# Nanobody substitutions against a Helicobacter DeoR C-terminal sensor domain-containing protein

Target sequence: MIILNHSLLETLEIKLINTKEELENTLPSDFLVIGSLELAKFAKLQGIDYAFLGDGVTKALMASSLGAKYLLCKKLVFAKQMQKIAENYLLDMKIISIIHDEKEIEEIATDGIDGVIFWNN

Starting nanobody (each chain numbered sequentially): DVQLVESGGGLVQPGGSLRLSCAASGDTFSKYTMGWYRQAPGKQRELVATIYPGGYAFYADSVKGRFTISRDNAKNTVYLQMNSLRPEDTAVYYCNARSSKFPFNGLQYWGQGTLVTVSS

Co-folded model of the target and the binder:
Amino acid sequence: MIILNHSLLETLEIKLINTKEELENTLPSDFLVIGSLELAKFAKLQGIDYAFLGDGVTKALMASSLGAKYLLCKKLVFAKQMQKIAENYLLDMKIISIIHDEKEIEEIATDGIDGVIFWNN
Amino acid sequence: DVQLVESGGGLVQPGGSLRLSCAASGDTFSKYTMGWYRQAPGKQRELVATIYPGGYAFYADSVKGRFTISRDNAKNTVYLQMNSLRPEDTAVYYCNARSSKFPFNGLQYWGQGTLVTVSS
């Protein structure tokens, strides 16, 4: 199981961006989160690795085709749905649940989700 | 592993120009995000310019319009063209190669540095 942004493991500088202007204010060391497919397309063309933030199956599948490394899911029901799809199609994109408390990890792991990220977005 | 060797540093007058080169060897150059950093005496190392594999480039505000980063993937080389040099540009300039942060924090490789001195 992938566990991201926990103080005992490794902390991340998470930057949620939706525009090219916002991208210009980031550092190469930042953990980039992209919320728009237009910026995701630009990132693919430039070889910029990113996580996609989404809550719809169609957008998530398009982000996978645009080279997103992770899908960040706000809701567990969406993460479970996308995990089944990712396994059926052997997607390279990993499904990551957004969590706020370590106590959430056990349920998410039991549901077979690829990972979690500690993030108050 | 990636090995990085910088060249092109030297002494230059204010308003002058220099071109730094960074030759990369070892692993596949074209997949790395490349960058130039600098460190003046008593200062922390700071980002000067970065260039993604596809050619999209960023610059520190202090060098925008004066410096240009470029890459030649066929030659495994990154360049920094420095124009309108100022005394505050005096530093050791380091080449950096950065791998993907996914699924883990990316690996970084550093060159040995090349000294740029801007003085009248």
């Amino acid at each position: 199981m992938i566990i991201l942004n926990h103080s005992l493991l490794e902390t991340l500088e998470i930057k949620l961006i939706n525009t090219k202007e916002e991208l210009e204010n980031t550092l190469p060391s930042d953990f980039l989160v992209i919320g728009s497919l237009e910026l995701a397309k630009f990132a693919k063309l430039q070889g910029i690795d990113y996580a996609f933030l989404g809550d719809g199956v169609t957008k998530a599948l398009m982000a996978s085709s645009l080279g997103a490394k992770y899908l960040l899911c706000k809701k567990l029901v969406f993460a479970k749905q996308m995990q089944k799809i990712a396994e059926n199609y052997l997607l390279d994109m990993k499904i990551i649940s957004i969590i706020h408390d370590e106590k959430e990890i056990e349920e998410i792991a039991t549901d077979g989700i690829d990972g979690v990220i500690f993030w108050n977005n | 592993d990636v090995q990085l060797v910088e060249s092109g540093g030297g002494l230059v007058q204010p308003g002058g120009s220099l071109r730094l080169s960074c030759a990369a060897s070892g692993d596949t150059f074209s997949k790395y995000t490349m960058g130039w950093y600098r460190q003046a005496p008593g200062k922390q190392r700071e980002l000067v310019a970065t260039i993604y594999p596809g050619g999209y480039a960023f610059y520190a505000d202090s060098v925008k319009g004066r410096f240009t980063i470029s890459r030649d993937n066929a030659k495994n080389t990154v360049y920094l063209q420095m124009n309108s040099l100022r005394p505050e540009d005096t530093a050791v300039y380091y080449c950096n190669a950065r791998s993907s942060k996914f699924p883990f924090n990316g690996l970084q490789y550093w060159g040995q540095g090349t000294l740029v001195t801007v003085s009248s």

None of these binders was made or assayed; all structures and binding effects were predicted.

## p.Tyr56Phe + p.Asn105Val

In the model, this mutant appeared to bind no better or worse than the starting nanobody, which remained the working design. In CDR2, Phe56 gave up the hydrogen bond to target Glu24 but still lay against target Leu23, Phe42 and Gln46. In CDR3, Val105 lost the bond to target Glu10. Neither bond seemed essential.

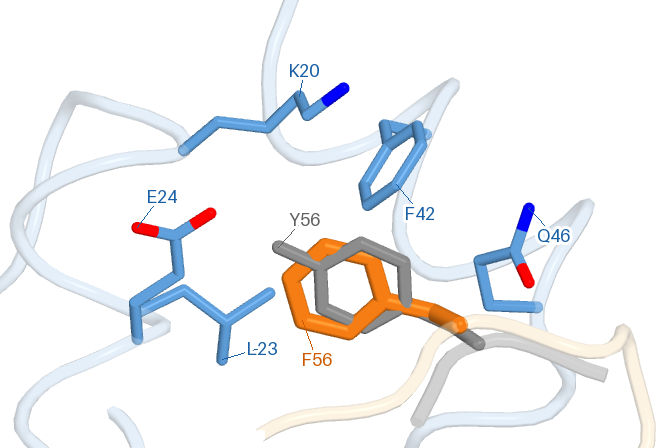
p.Tyr56Phe near target Leu23, Glu24, Phe42 and Gln46, with the old side chain gray, the new one orange and target residues blue. Each close-up shows one of several predicted models, with close polar atoms joined by dashes; the text goes by what most predictions agree on, which may be fewer bonds.

## p.Tyr52Trp + p.Pro53Leu

With these CDR2 substitutions, the binder was expected to bind far less tightly. Tyr52 had rested on target Ile48 and Pro53 on target Gly47. The mutant could not be placed reliably, so the cause remained unclear.

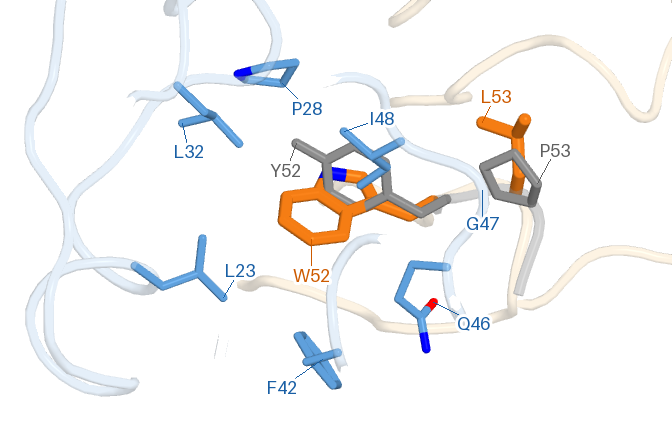
p.Tyr52Trp + p.Pro53Leu near target Gly47 and Ile48.

## p.Tyr52Asn + p.Phe102Met

This mutant was predicted to engage the target much more weakly than the working design, and its position was uncertain. It removed the ring covering target Ile48 and the CDR3 ring lodged among target Phe31, Asp49, Tyr50, Lys69 and Tyr70. Either loss could have mattered.

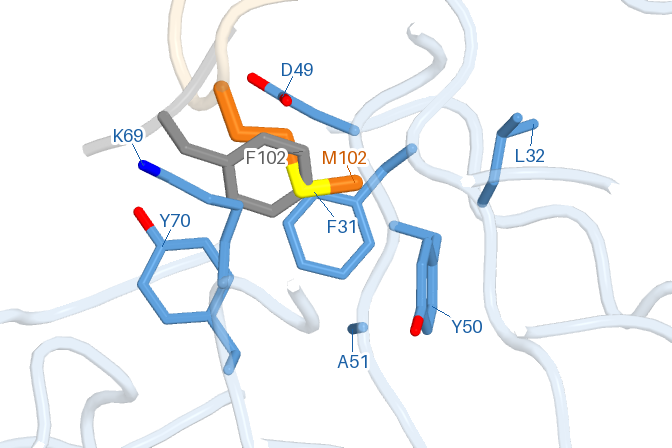
p.Phe102Met near target Phe31, Tyr50 and Tyr70.

## p.Pro53Thr + p.Lys101Asn

Modelled binding improved, and this mutant became the working design. Thr53, whose backbone can donate a hydrogen bond where proline's cannot, bonded to the main chain of target Gln46. In CDR3, Lys101 had bonded to the backbone of target Ser29, whereas Asn101 bonded to that of target Asp49. These pairings may have outweighed the contacts lost by binder Tyr56 and Arg98.

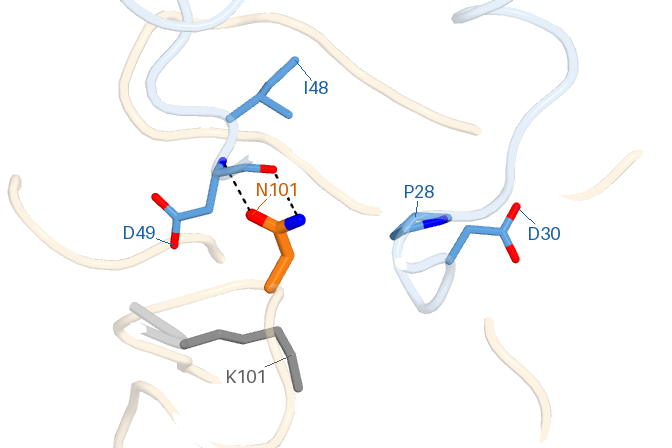
p.Lys101Asn near target Pro28 and Asp49, with the old binder laid onto the new pose.

## p.Gly54Ala + p.Pro103Leu

This pair was expected to weaken binding sharply. Ala54 kept its backbone bond to target Gln46, but neighbouring Thr53 and Tyr56 lost theirs, suggesting that even a methyl group disturbed this CDR2 turn. Leu103 also lost proline's faint contact with target Glu10 and Leu12.

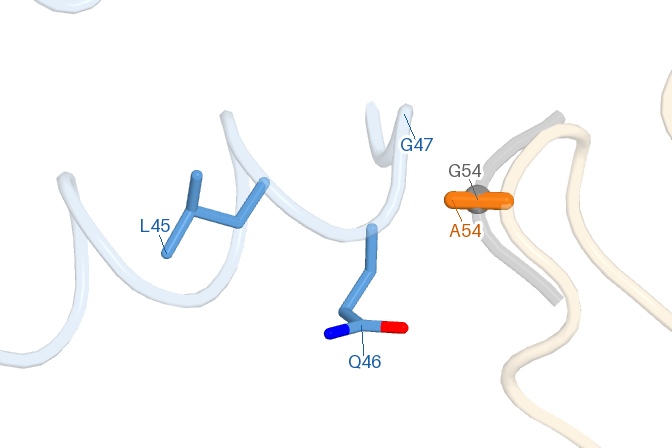
p.Gly54Ala beside target Leu45, Gln46 and Gly47.

## p.Phe102Trp + p.Asn105Leu + p.Leu107Asp

The binder bearing these CDR3 substitutions was predicted to engage the target more tightly, and all were carried forward. Trp102 kept phenylalanine's contacts and added a hydrogen bond to the backbone of target Asp30, while binder Phe104 gained contact with target Phe31. Leu105 only grazed target Tyr70, to which Asn105 had bonded, and residue 107 stayed clear of the target. No single substitution could be credited.

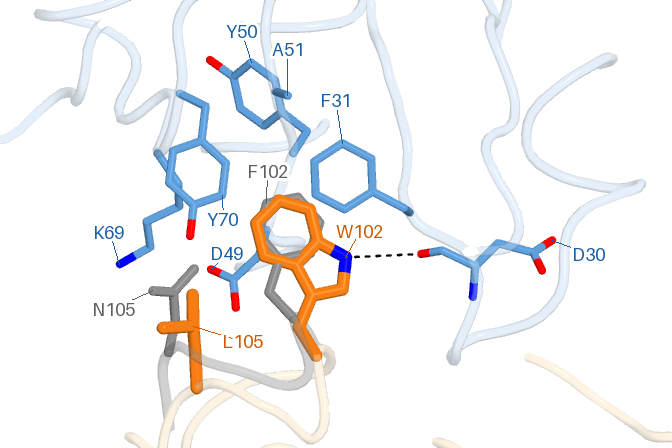
p.Phe102Trp + p.Asn105Leu near target Asp30, Phe31 and Tyr70.

## p.Ser100Ala + p.Asn101Lys + p.Leu105Ser

In the model, this mutant appeared far worse at binding. Ala100 lacked the hydroxyl that had bonded to target Asp49, and Lys101 lost asparagine's bonds to target Pro28 and Asp49. Ser105, like leucine, made only marginal contact. Loss of the polar network around target Asp49 was a plausible cause.

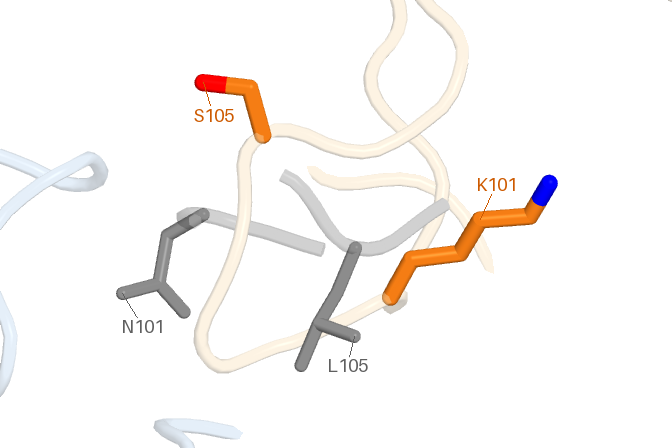
p.Asn101Lys + p.Leu105Ser, with the old binder laid onto the new pose and no target residue close enough to draw.

## p.Thr50Met + p.Trp102Tyr

With this pair, the binder was expected to bind about as tightly, and the working design was retained. Met50 in CDR2 reached target Pro28 more fully than threonine had. Tyr102 occupied much the same site as tryptophan, bonding to the backbone of target Leu32 and Ala51 instead of Asp30. These gains may have offset weaker contacts from binder Asn101 and Phe104.

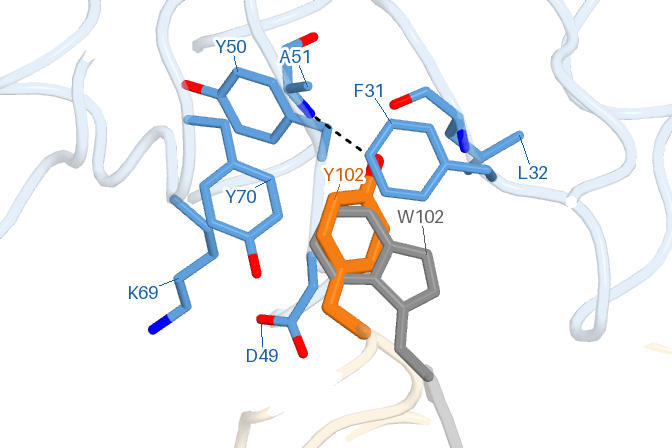
p.Trp102Tyr near target Phe31, Leu32, Ala51 and Tyr70.

## p.Thr50Lys + p.Asn101Leu + p.Phe104Tyr

This mutant was predicted to engage the target far less tightly. Lys50 reached target Pro28, but Leu101, with no polar side-chain atoms, lost the bonds to target Pro28 and Asp49. Phe104 had touched target Leu4, Glu10, Leu12 and Phe31, whereas Tyr104 kept only Glu10. Both polar and hydrophobic losses probably contributed.

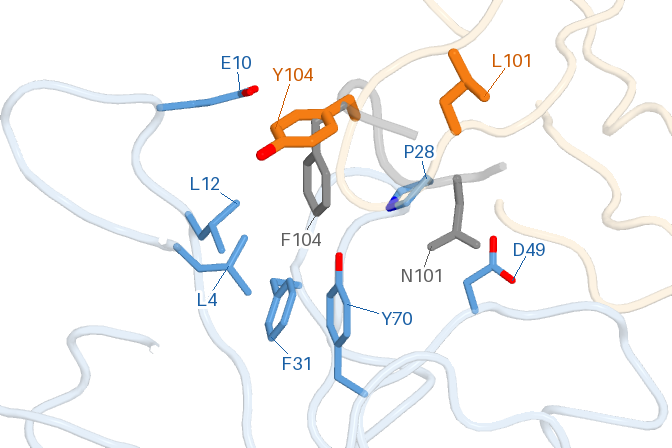
p.Asn101Leu + p.Phe104Tyr near target Leu12, Pro28, Phe31 and Asp49.

## p.Gly55Asp + p.Ser100Pro

Modelled binding fell steeply. Asp55 in CDR2 gained a backbone bond to target Gln46, but Thr53 lost its own. Pro100 could not replace serine's hydrogen bond to target Asp49, and Asn101 also lost its bonds there, perhaps because proline constrained the loop.

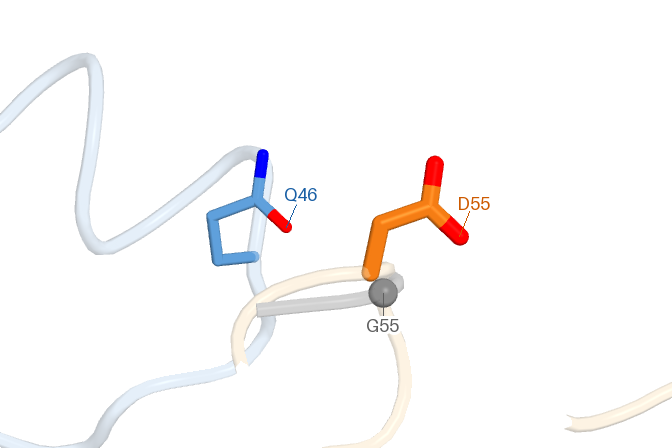
p.Gly55Asp beside target Gln46.

## p.Trp102Phe + p.Asp107Glu

These substitutions were expected to leave binding essentially unchanged and were not kept. Phe102 retained tryptophan's packing but not its bond to target Asp30, and Glu107 remained away from the target. An aromatic ring at 102 therefore seemed to matter more than that bond.

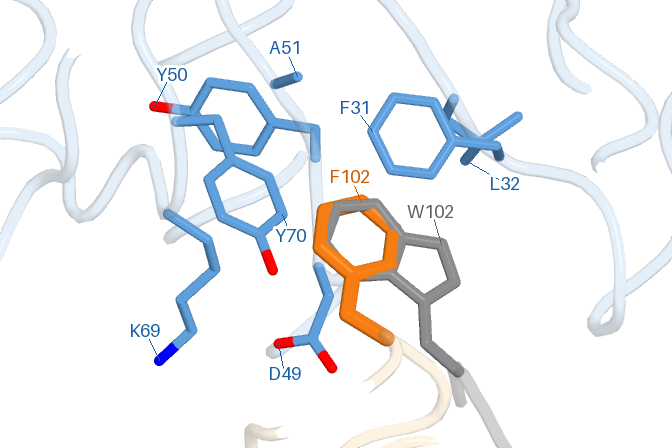
p.Trp102Phe near target Phe31, Tyr50 and Tyr70.

## p.Ser99Thr + p.Pro103Ala

The binder bearing this CDR3 pair was predicted to engage the target more tightly and became the working design. Neither new residue made lasting contact with the target, and Pro103 had only brushed target Glu10. The contacts did not explain the gain, which may have reflected loop shape.

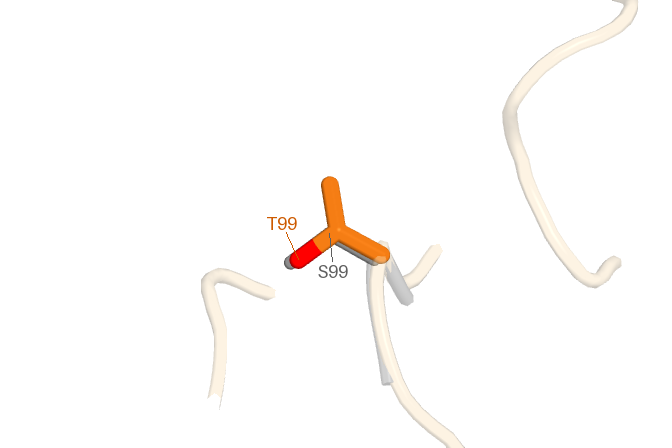
p.Ser99Thr, with no target residue close enough to draw.

## p.Thr50Tyr + p.Tyr52Trp + p.Gly54Gln

In the model, this mutant appeared worse at binding. Tyr50 and Trp52 both lay against target Pro28, and Trp52 still covered target Ile48. However, Gln54 merely touched target Gln46, and the backbone bonds to it from binder residues 53, 54 and 56 disappeared. Added packing apparently did not compensate.

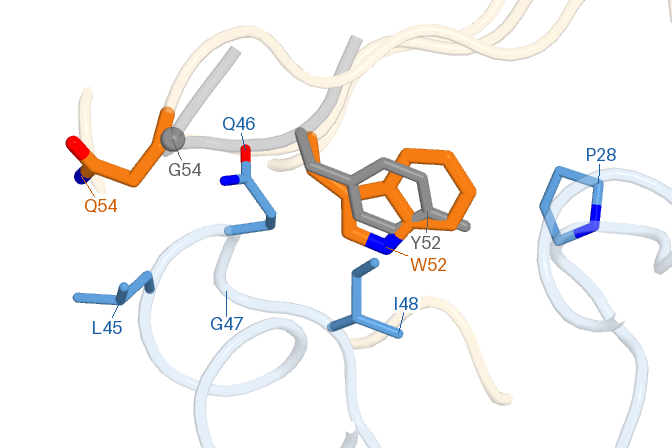
p.Tyr52Trp + p.Gly54Gln near target Pro28, Gln46 and Ile48.

## p.Tyr52Pro + p.Phe58Tyr

With these CDR2 substitutions, much weaker binding was expected, and no dependable binding arrangement emerged. Proline removed the ring that had covered target Ile48 and may have distorted the backbone. Tyr58 added a hydroxyl to a ring that had rested on nonpolar target Leu27 and Pro28. Their effects could not be separated.

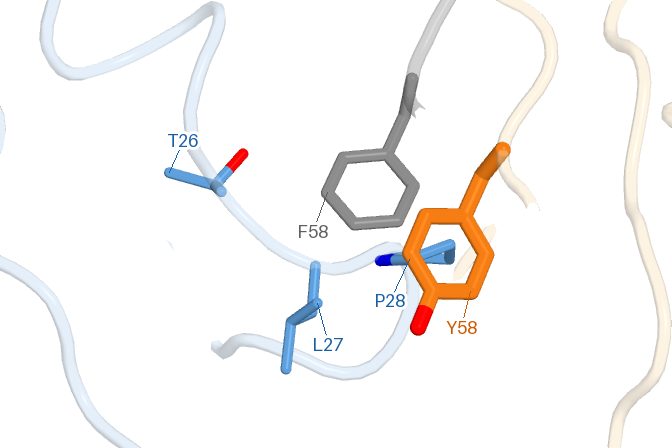
p.Phe58Tyr near target Thr26, Leu27 and Pro28.

## p.Gly54Lys + p.Asn101Leu

This mutant was predicted to hold the target far less tightly than the working design. Lys54 touched target Leu45 and Gln46, but residues 53 and 54 lost their backbone bonds to the latter. Leu101 exchanged asparagine's hydrogen bonds for nonpolar contact with target Pro28. Both loops thus seemed to lose polar anchors.

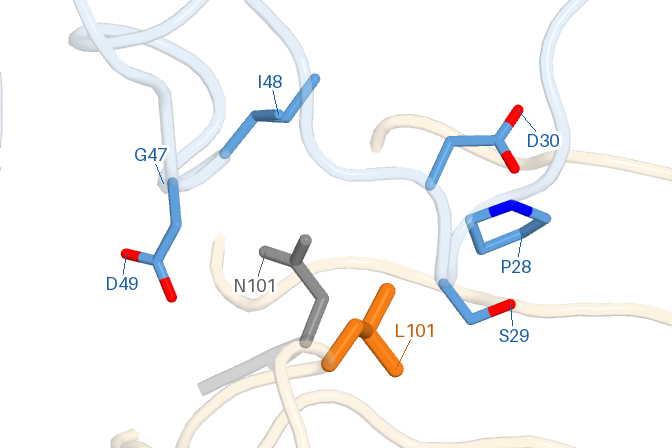
p.Asn101Leu near target Pro28 and Asp49.

## p.Gly54Ser + p.Leu105Arg

Modelled binding was much poorer. Ser54 formed its own hydrogen bonds to target Gln46, yet Thr53 and Tyr56 lost theirs, again suggesting that the turn favored glycine. Leu105 had lain against target Lys69, whereas Arg105, possibly repelled by the like charge, only skimmed target Ile2 and Tyr70.

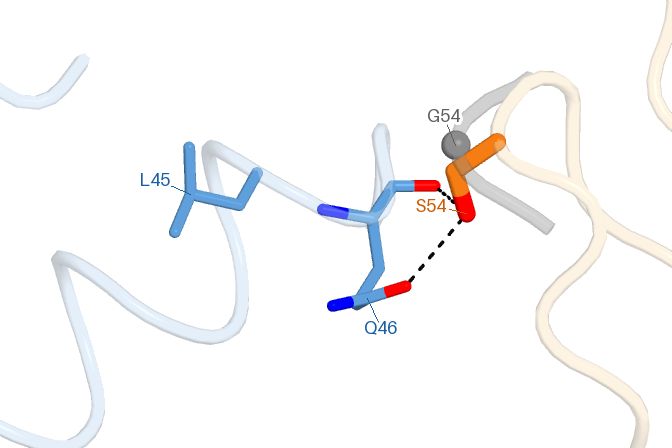
p.Gly54Ser beside target Leu45 and Gln46.

## p.Tyr52Phe + p.Trp102Asn + p.Phe104His

This mutant was expected to bind far less tightly. Phe52 preserved the contact with target Ile48, but Asn102 kept only target Phe31 of tryptophan's partners. His104 left target Glu10, Leu12 and Phe31 for Leu4. The smaller, more polar CDR3 side chains probably covered this surface poorly.

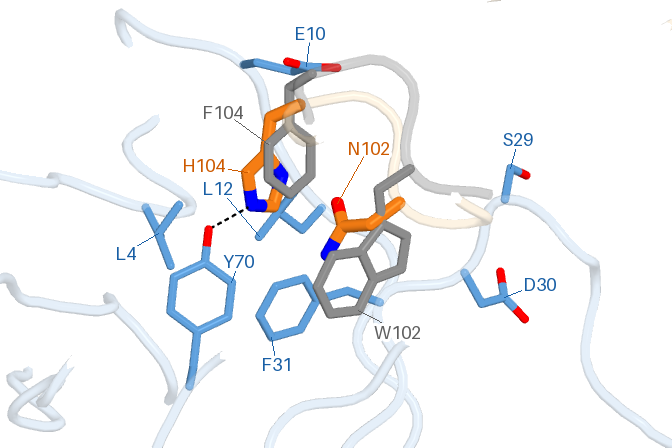
p.Trp102Asn + p.Phe104His near target Leu4, Leu12, Phe31 and Tyr70.

## p.Asn101Pro + p.Ala103Ser

The binder bearing this pair was predicted to engage the target less tightly. Pro101 still touched target Asp49 but, lacking both a side-chain amide and a backbone NH, lost asparagine's hydrogen bonds. Ser103 gained a bond to target Glu10, which apparently did not make up the difference.

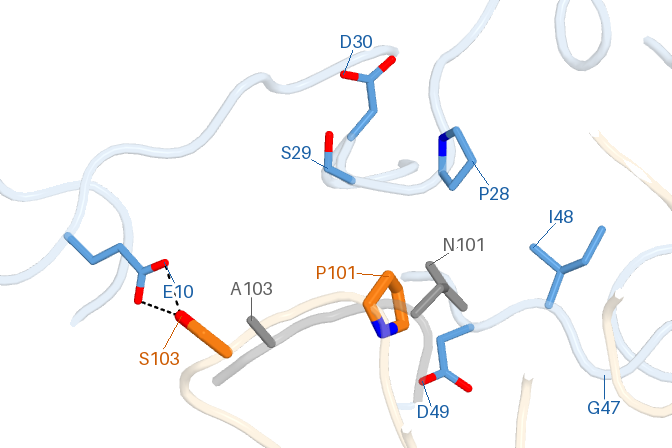
p.Asn101Pro + p.Ala103Ser near target Glu10, Pro28 and Asp49.

## The final design

The best design carried p.Pro53Thr + p.Ser99Thr + p.Lys101Asn + p.Phe102Trp + p.Pro103Ala + p.Asn105Leu + p.Leu107Asp. It was predicted to bind far better than the starting nanobody, and its interface was modelled with confidence.

Final sequence: DVQLVESGGGLVQPGGSLRLSCAASGDTFSKYTMGWYRQAPGKQRELVATIYTGGYAFYADSVKGRFTISRDNAKNTVYLQMNSLRPEDTAVYYCNARTSNWAFLGDQYWGQGTLVTVSS

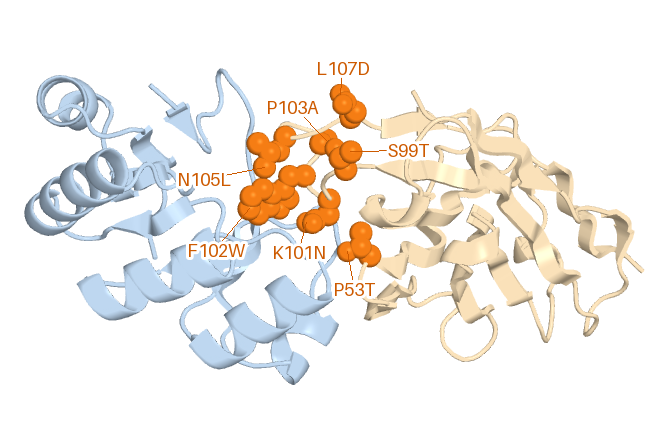
The final complex, with the target pale blue, the binder pale orange and side chains that differ from the start as orange spheres.

## What the predictions favored

In CDR2, the predictions favored Thr53 and Gly54 pairing with the backbone of target Gln46, flanked by aromatic rings. Binder Tyr52 covered target Ile48, Tyr56 (or phenylalanine) met target Leu23 and Phe42, and Phe58 met target Leu27 and Pro28.

In CDR3, they favored small hydrogen-bonding side chains, Ser100 and Asn101, at target Asp49. Position 102 suited tryptophan, phenylalanine or tyrosine against target Phe31, Tyr50 and Tyr70. Hydrophobic Phe104 and Leu105 extended the interface over target Leu12 and Lys69, respectively.

Changes to avoid were any side chain at 54, loss of the ring at 52 or 102, replacement of Ser100 or Asn101, and a more polar ring at 104. Each accompanied weaker predicted binding, although always alongside other substitutions. Overall, the models favored preserving the hydrogen bonds to target Gln46 and Asp49 over adding bulk nearby.